# Reading the interface between a minibinder and a MarR family regulator

The target is a bacterial MarR family winged helix-turn-helix transcriptional regulator.

Target sequence: MTATKPEREEAFVFMRQIVREHGRAGEEWIRERDISLEQGYILGYLIDHPGSIQRDVARAMHRGEANASSMLQKLERRGLVERRAEAGNDRVKRVYVTPEGAALINGLDTAMAGVDKQVLACLTVEQRTALRDILRTVATHLDTATIVAS

Starting minibinder: PPLSDSELPAVIAVNARVVAEAFLEDKREARRRGEGDGDEEGERELEEFLREIDIQLFWSFRYLRRHS

Co-folded model of the target and the binder:
Amino acid sequence: MTATKPEREEAFVFMRQIVREHGRAGEEWIRERDISLEQGYILGYLIDHPGSIQRDVARAMHRGEANASSMLQKLERRGLVERRAEAGNDRVKRVYVTPEGAALINGLDTAMAGVDKQVLACLTVEQRTALRDILRTVATHLDTATIVAS
Amino acid sequence: PPLSDSELPAVIAVNARVVAEAFLEDKREARRRGEGDGDEEGERELEEFLREIDIQLFWSFRYLRRHS
């Protein structure tokens, strides 16, 4: 199997530019709320998985437990998460987002999706369809289609 | 099924992930073979970009779950 390095580099440059523009709206939205995108991710994860233990959070972030612990401590000091001991078992602490934490990131997914309209506005429906089909073909060939197809 | 504007950002990010992973593996293989122009800064930049993609994909999939 022969790889054409210049073609991969050119495609990567364009895709990186697109990904970075999508992320820019998220960065601006989050900056107004004085948290990082990674902290926002933790809050969103905990909304979807209330009562996760610290090891679960670390695994979801693809980071070490010490890093996850530090980030959770920062969020707890700001009142955005809380840790509760299980009744009868002080060694297991479960992490929950507080109402303030949930309110802080409410709408972040919609804000990031909204940038897509601007970035894609230069494409016709036909061009967006073609782009999606091309990218799906590549993802399916590299066995990553499960992320998109689900 | 018709193309959805909501699905395209996830598809773009998935493909960026695939390409970045391929570039990172190429750099790691070159270093394992002992080629003299290792690119540790490039590897670090790709690793950070992959983490940014993971965060972006989380929000994209959350949006799709809530609006599909």

All the structures and binding effects described here come from computational prediction, and none has been measured in a lab.

## Both binder helices and the N-terminal loop

Trial 1 is L8Q+F58V, and if tested, it is predicted to come out far behind the starting design, our first incumbent. Binder L8, on helix 1, lies against target L120, R128, L131 and R132, while binder F58, on helix 2, covers target Y41, G44 and Y45. The variant cannot be placed reliably on the target. A polar amide among leucines or the loss of a broad aromatic ring could each be responsible.

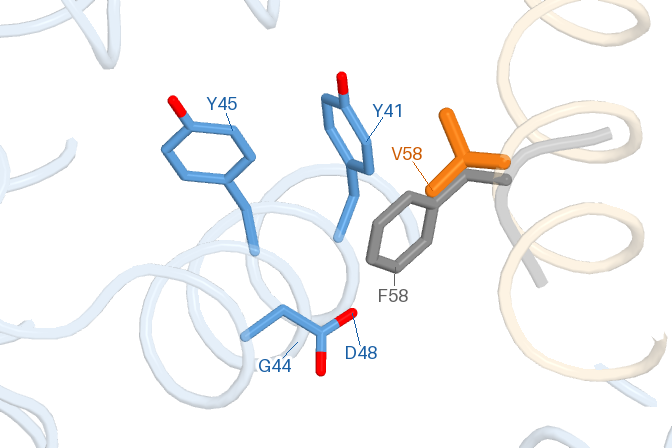
F58V near target Y41, G44, Y45 and D48, with the variant laid onto the earlier pose, the old side chain gray, the new one orange and target residues blue. The close-ups each come from a single predicted structure, whose polar contacts are dashed; the text counts only contacts that most of the models share.

In trial 2, predicted binding with L3H+E7W holds. In the binder's N-terminal loop, histidine gives up leucine's contact with target R132. On helix 1, tryptophan reaches target R136 and V148, where glutamate had no steady partner. Binder N15 also loses its hydrogen bond to the backbone of target L135. Gains and losses may cancel, and the incumbent stays.

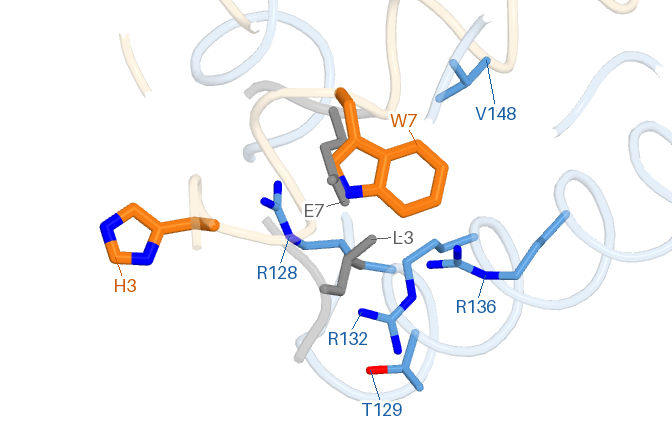
L3H+E7W with target R128, T129, R132, R136 and V148.

Trial 3, L3W+A20M, probably makes no difference to modelled binding. The larger loop residue keeps target R132 and adds R136, while methionine on helix 1 meets target F12 just as alanine did. Elsewhere, binder F49 and W59 lose touch with target F12 and Y41, respectively. The extra bulk brings no net benefit, and neither change is kept.

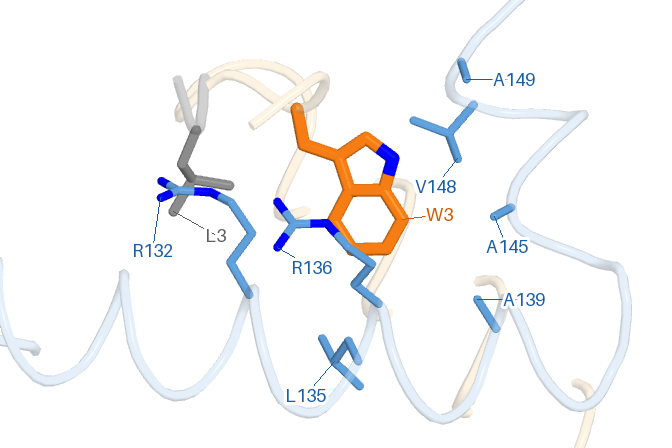
L3W, with the old binder laid onto the new pose, near target R132, L135, R136 and V148.

Trial 4's I55N variant is predicted to bind far less tightly than the incumbent. Binder I55, on helix 2, rests against target E38 and Y41, and with asparagine there is no dependable bound arrangement. The two side chains are similar in size, which suggests that isoleucine's nonpolar surface is what suits the tyrosine ring.

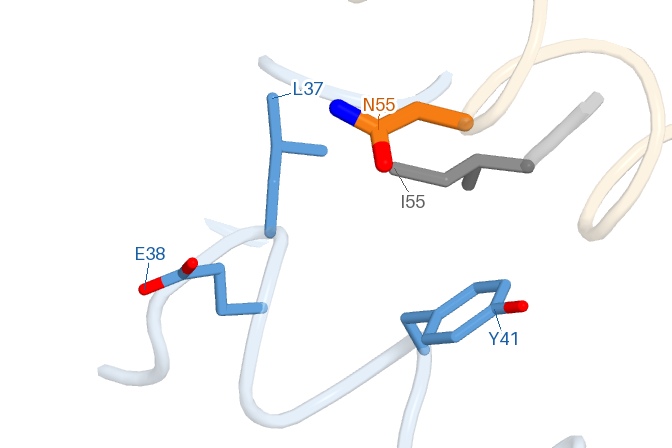
I55N with target L37, E38 and Y41.

My read on trial 5, I12T, is a large predicted loss in affinity. Binder I12, on helix 1, sits against target I18 and L120. Threonine keeps the branched shape but is shorter and brings a hydroxyl into a greasy patch, where it would shed water without an obvious new partner. That is an inference, since the variant's placement is uncertain.

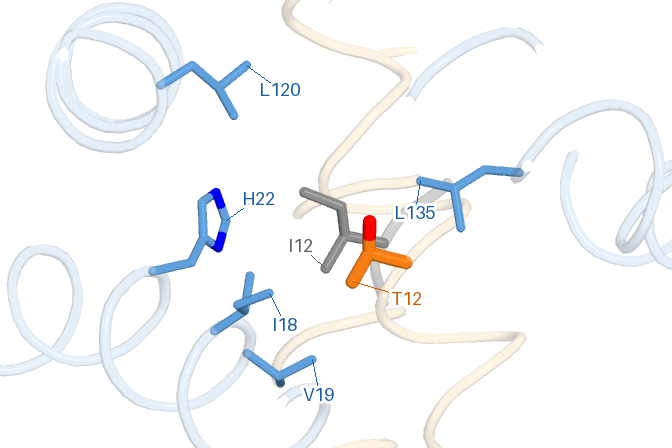
I12T with target I18, V19, H22, L120 and L135.

For L8W, in trial 6, we'd expect binding on par with the incumbent's. Tryptophan meets the same target residues as leucine (L120, R128, L131 and R132), and binder Q56 picks up target H22. This helix 1 site apparently has room for a large hydrophobic ring without rewarding it, so leucine stays.

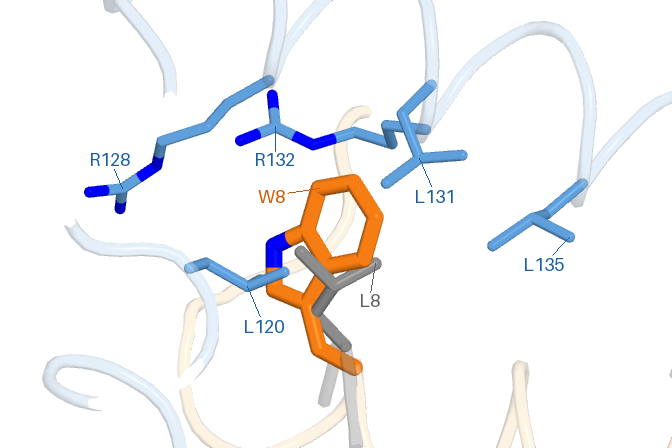
L8W with target L120, R128, L131, R132 and L135.

## Around target H22, Y41 and L120

If trial 7's Q56Y is tested, it is expected to finish level with the incumbent. On binder helix 2, glutamine hydrogen-bonds to the backbone of target V19. Tyrosine instead lies against target H22 and D116 and hydrogen-bonds to the latter. With other contacts shifting both ways, this looks like an even trade, and it is not carried forward.

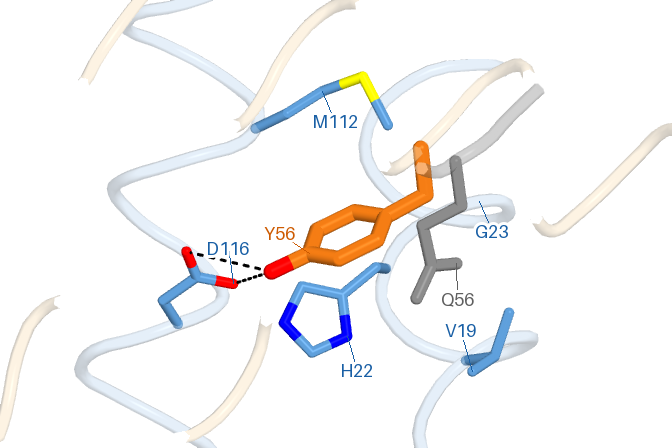
Q56Y with target V19, H22, G23, M112 and D116.

In trial 8, computed binding with I55T worsens. The contacts that binder I55 makes with target E38 and Y41 again give way to an uncertain placement. The penalty is smaller than asparagine's, perhaps because threonine retains a branch and a methyl group. Both polar replacements point to a preference for hydrophobic packing here.

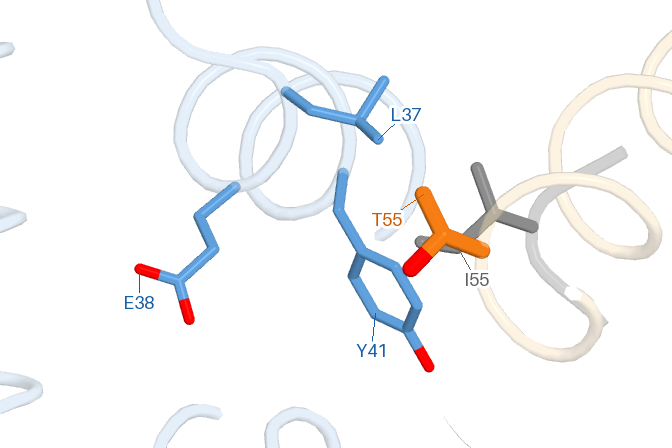
I55T with target L37, E38 and Y41.

Trial 9, P9M, is predicted to improve binding. Proline, early in binder helix 1, touches only target D116. Methionine keeps that contact and extends to target I18, H22, V119 and L120, while binder S6 gains a hydrogen bond to target D116. The long, flexible side chain seems to fill a largely hydrophobic space beyond proline's reach, and it also restores a backbone NH to the helix. This variant becomes the incumbent.

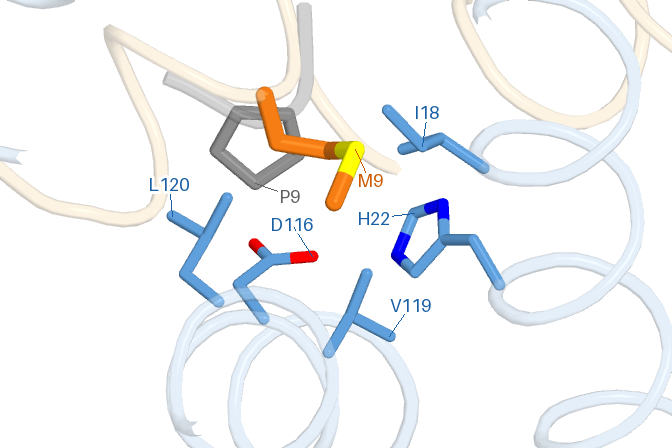
P9M with target I18, H22, D116, V119 and L120.

Trial 10's Q56R variant is modelled as binding far less tightly than the new incumbent. Binder Q56 now contacts target V19 and H22, with a hydrogen bond to the histidine. Arginine preserves all this and adds a bond to the V19 backbone. Elsewhere, binder R62 gains a salt bridge with target D109, and binder L8 loses target R132. These contacts don't explain so large a drop, though the site may tolerate positive charge poorly.

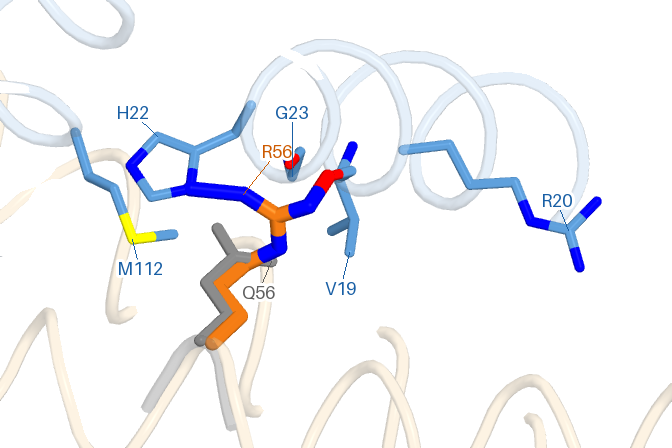
Q56R with target V19, R20, H22, G23 and M112.

My read on L8V, trial 11, is a predicted gain in affinity. Valine keeps target L120 and L131 but lets go of R132. The binder's loop gains contacts: the P1 backbone hydrogen-bonds to target R132, and binder P2 and L3 meet target R128 and L131, respectively. A smaller side chain may let the loop settle closer, outweighing the contacts that binder V11 and I12 lose with target L135. L8V joins P9M in the incumbent.

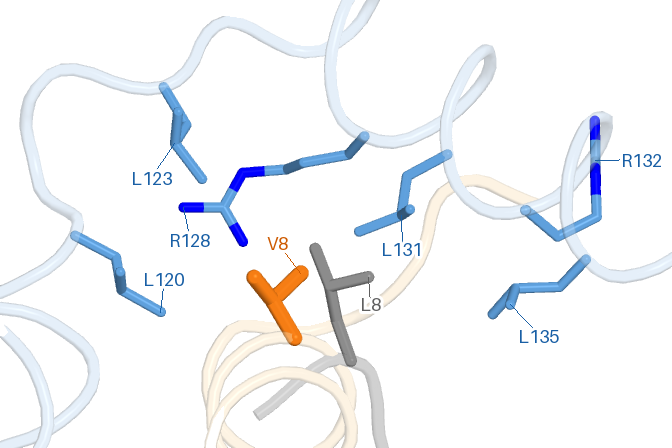
L8V with target L120, L123, R128, L131, R132 and L135.

## Along binder helix 1 and across to helix 2

For trial 12's V19M, we'd expect binding to match the incumbent's. Binder V19, on helix 1, touches target F12, and methionine spreads to target R8 and M15 as well. However, binder S6 loses its hydrogen bond to target D116, and binder F23 swaps partners. Wider reach at a single position need not help the whole interface, and valine stays.

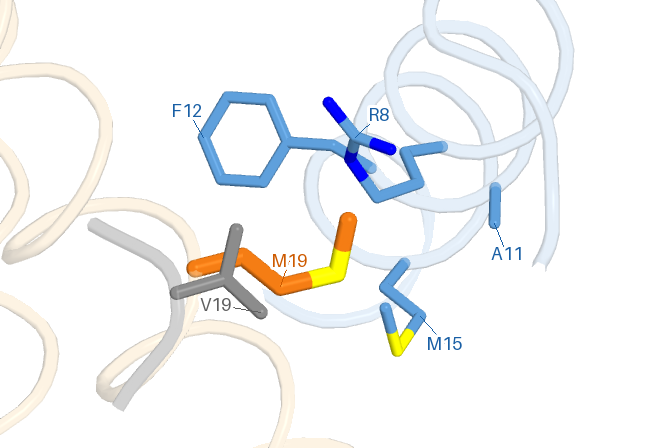
Binder V19M with target R8, A11, F12 and M15.

If A13L+S60V, trial 13, is tested, it is predicted to come out far ahead of the incumbent. On helix 1, alanine only grazes target V19, whereas leucine packs against it, and binder I53 now joins in. On helix 2, serine skims target D116, and valine remains only lightly in touch with target H22 and D116. The contacts suggest a fuller hydrophobic cluster around target V19, but neither change is tried alone, so the credit belongs to the pair. Both enter the incumbent.

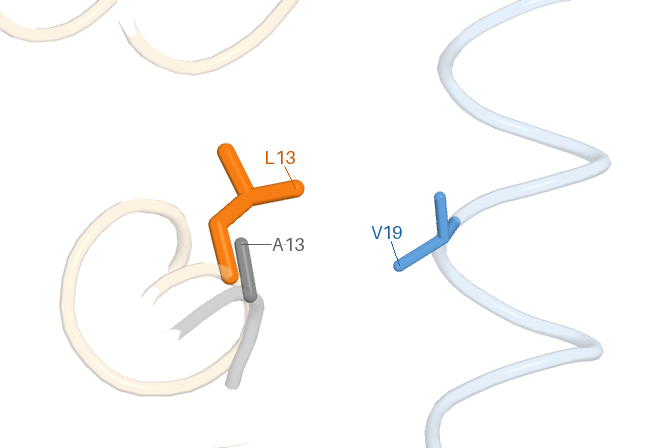
A13L with target V19.

In trial 14, predicted binding with V8M+V60G worsens. Methionine at binder position 8 trades target L123 for R132, and binder P2 comes away from target V125, R128 and T129, consistent with bulk here displacing the loop. Glycine at position 60 removes the light contact with target H22 and D116, and it tends to destabilize helices. Either change could account for the loss.

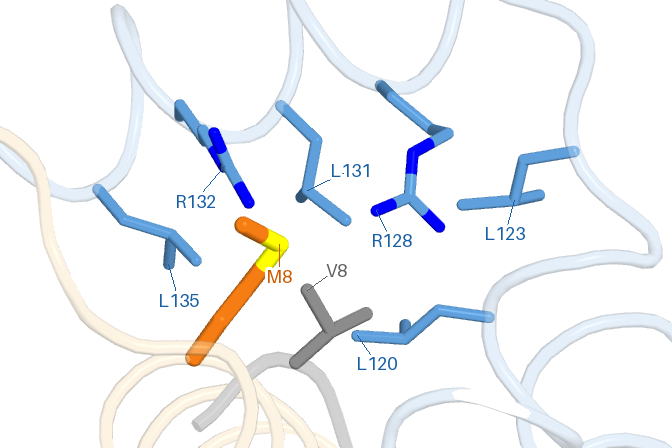
V8M with target L120, L123, R128, L131, R132 and L135.

Trial 15, N15T, probably leaves computed binding where it is. Asparagine and threonine at this helix 1 position both lean on target M15, although binder V8 loses target L123 in the variant. The contact doesn't seem to need asparagine's amide, and the incumbent is unchanged.

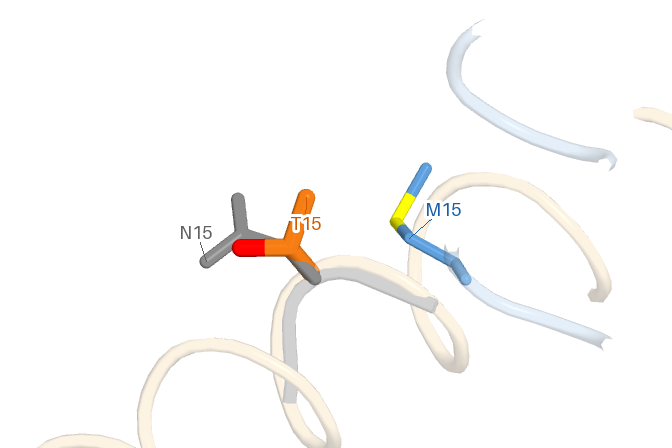
Binder N15T with target M15.

## The polar and aromatic contacts of helix 2

Trial 16's E52R+F58I variant is expected to bind less tightly than the incumbent. Reversing the charge at binder position 52 replaces a salt bridge to target R20 with one to target E27. Isoleucine at position 58 keeps target Y41 but loses G44, whose lack of a side chain leaves room for a flat ring. Binder V8 also parts from target L123 and L131. The cost could come from the charge, the ring or both.

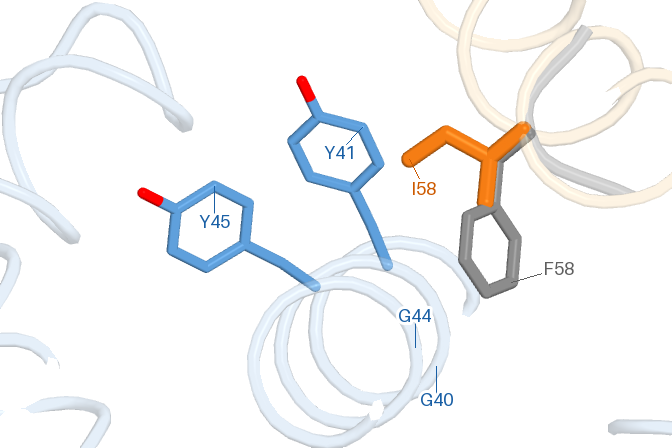
F58I with target G40, Y41, G44 and Y45.

My read on trial 17, Q56K+H67Q, is a predicted loss in affinity. Lysine keeps glutamine's hydrogen bond to the backbone of target V19 and touches target H22 and G23, but no longer hydrogen-bonds to H22. Near the end of helix 2, binder Q67 lacks histidine's hydrogen bond to target T110. The result fits a dislike of positive charge at position 56, though the two changes can't be separated.

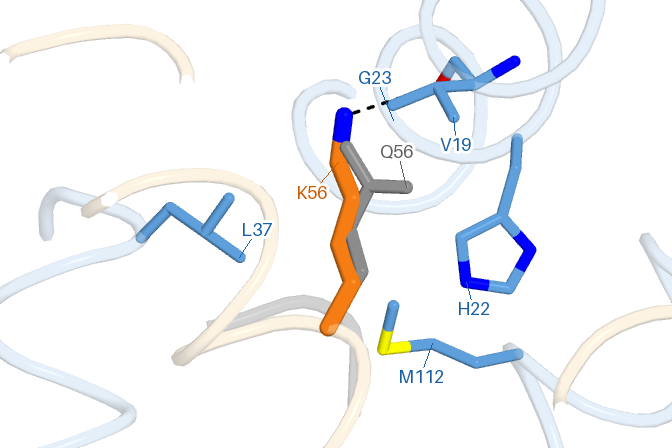
Q56K with target V19, H22, G23, L37 and M112.

## The whole interface

The best design overall is trial 13's, which carries L8V+P9M+A13L+S60V. It is predicted to bind far better than the starting design, and its interface is modelled with confidence.

Final sequence: PPLSDSEVMAVILVNARVVAEAFLEDKREARRRGEGDGDEEGERELEEFLREIDIQLFWVFRYLRRHS

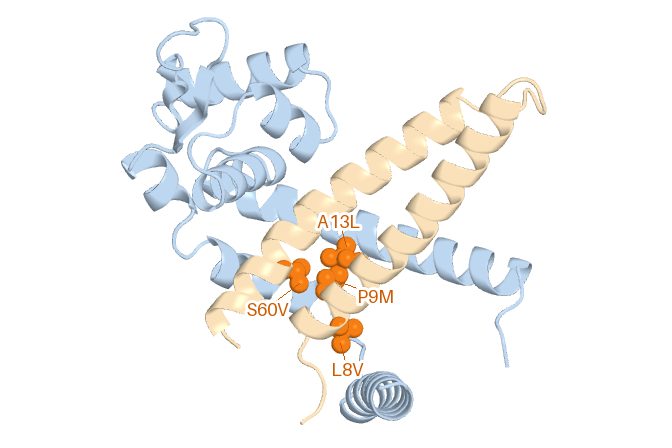
The final complex, with the target pale blue, the binder pale orange and the side chains of L8V+P9M+A13L+S60V as orange spheres.

On binder helix 1, the predictions favor hydrophobic side chains sized to their sites. That means compact valine at position 8 against target L120, L123 and L131, long methionine at 9 reaching target I18, V119 and L120, and isoleucine at 12 against target I18. Leucine at 13, on target V19, is favored together with valine at 60 on helix 2.

Elsewhere on helix 2, they favor isoleucine at 55 against target Y41 and a neutral hydrogen-bonding residue at 56, either glutamine or tyrosine. Binder F58, E52 and H67 look worth keeping, although each is changed only as part of a pair. Binder F49, W59 and Y63 supply further aromatic packing, and binder R66 forms a salt bridge with target D109, but no trial varies them.

The predictions argue against polar replacements at binder positions 12 and 55, and against arginine, and possibly any positive charge, at 56. Larger side chains at 3, 7, 8, 19 and 20 bring no predicted gain in the variants tried, so added bulk is favored only where it appears to fill open space while the rest of the interface stays in place.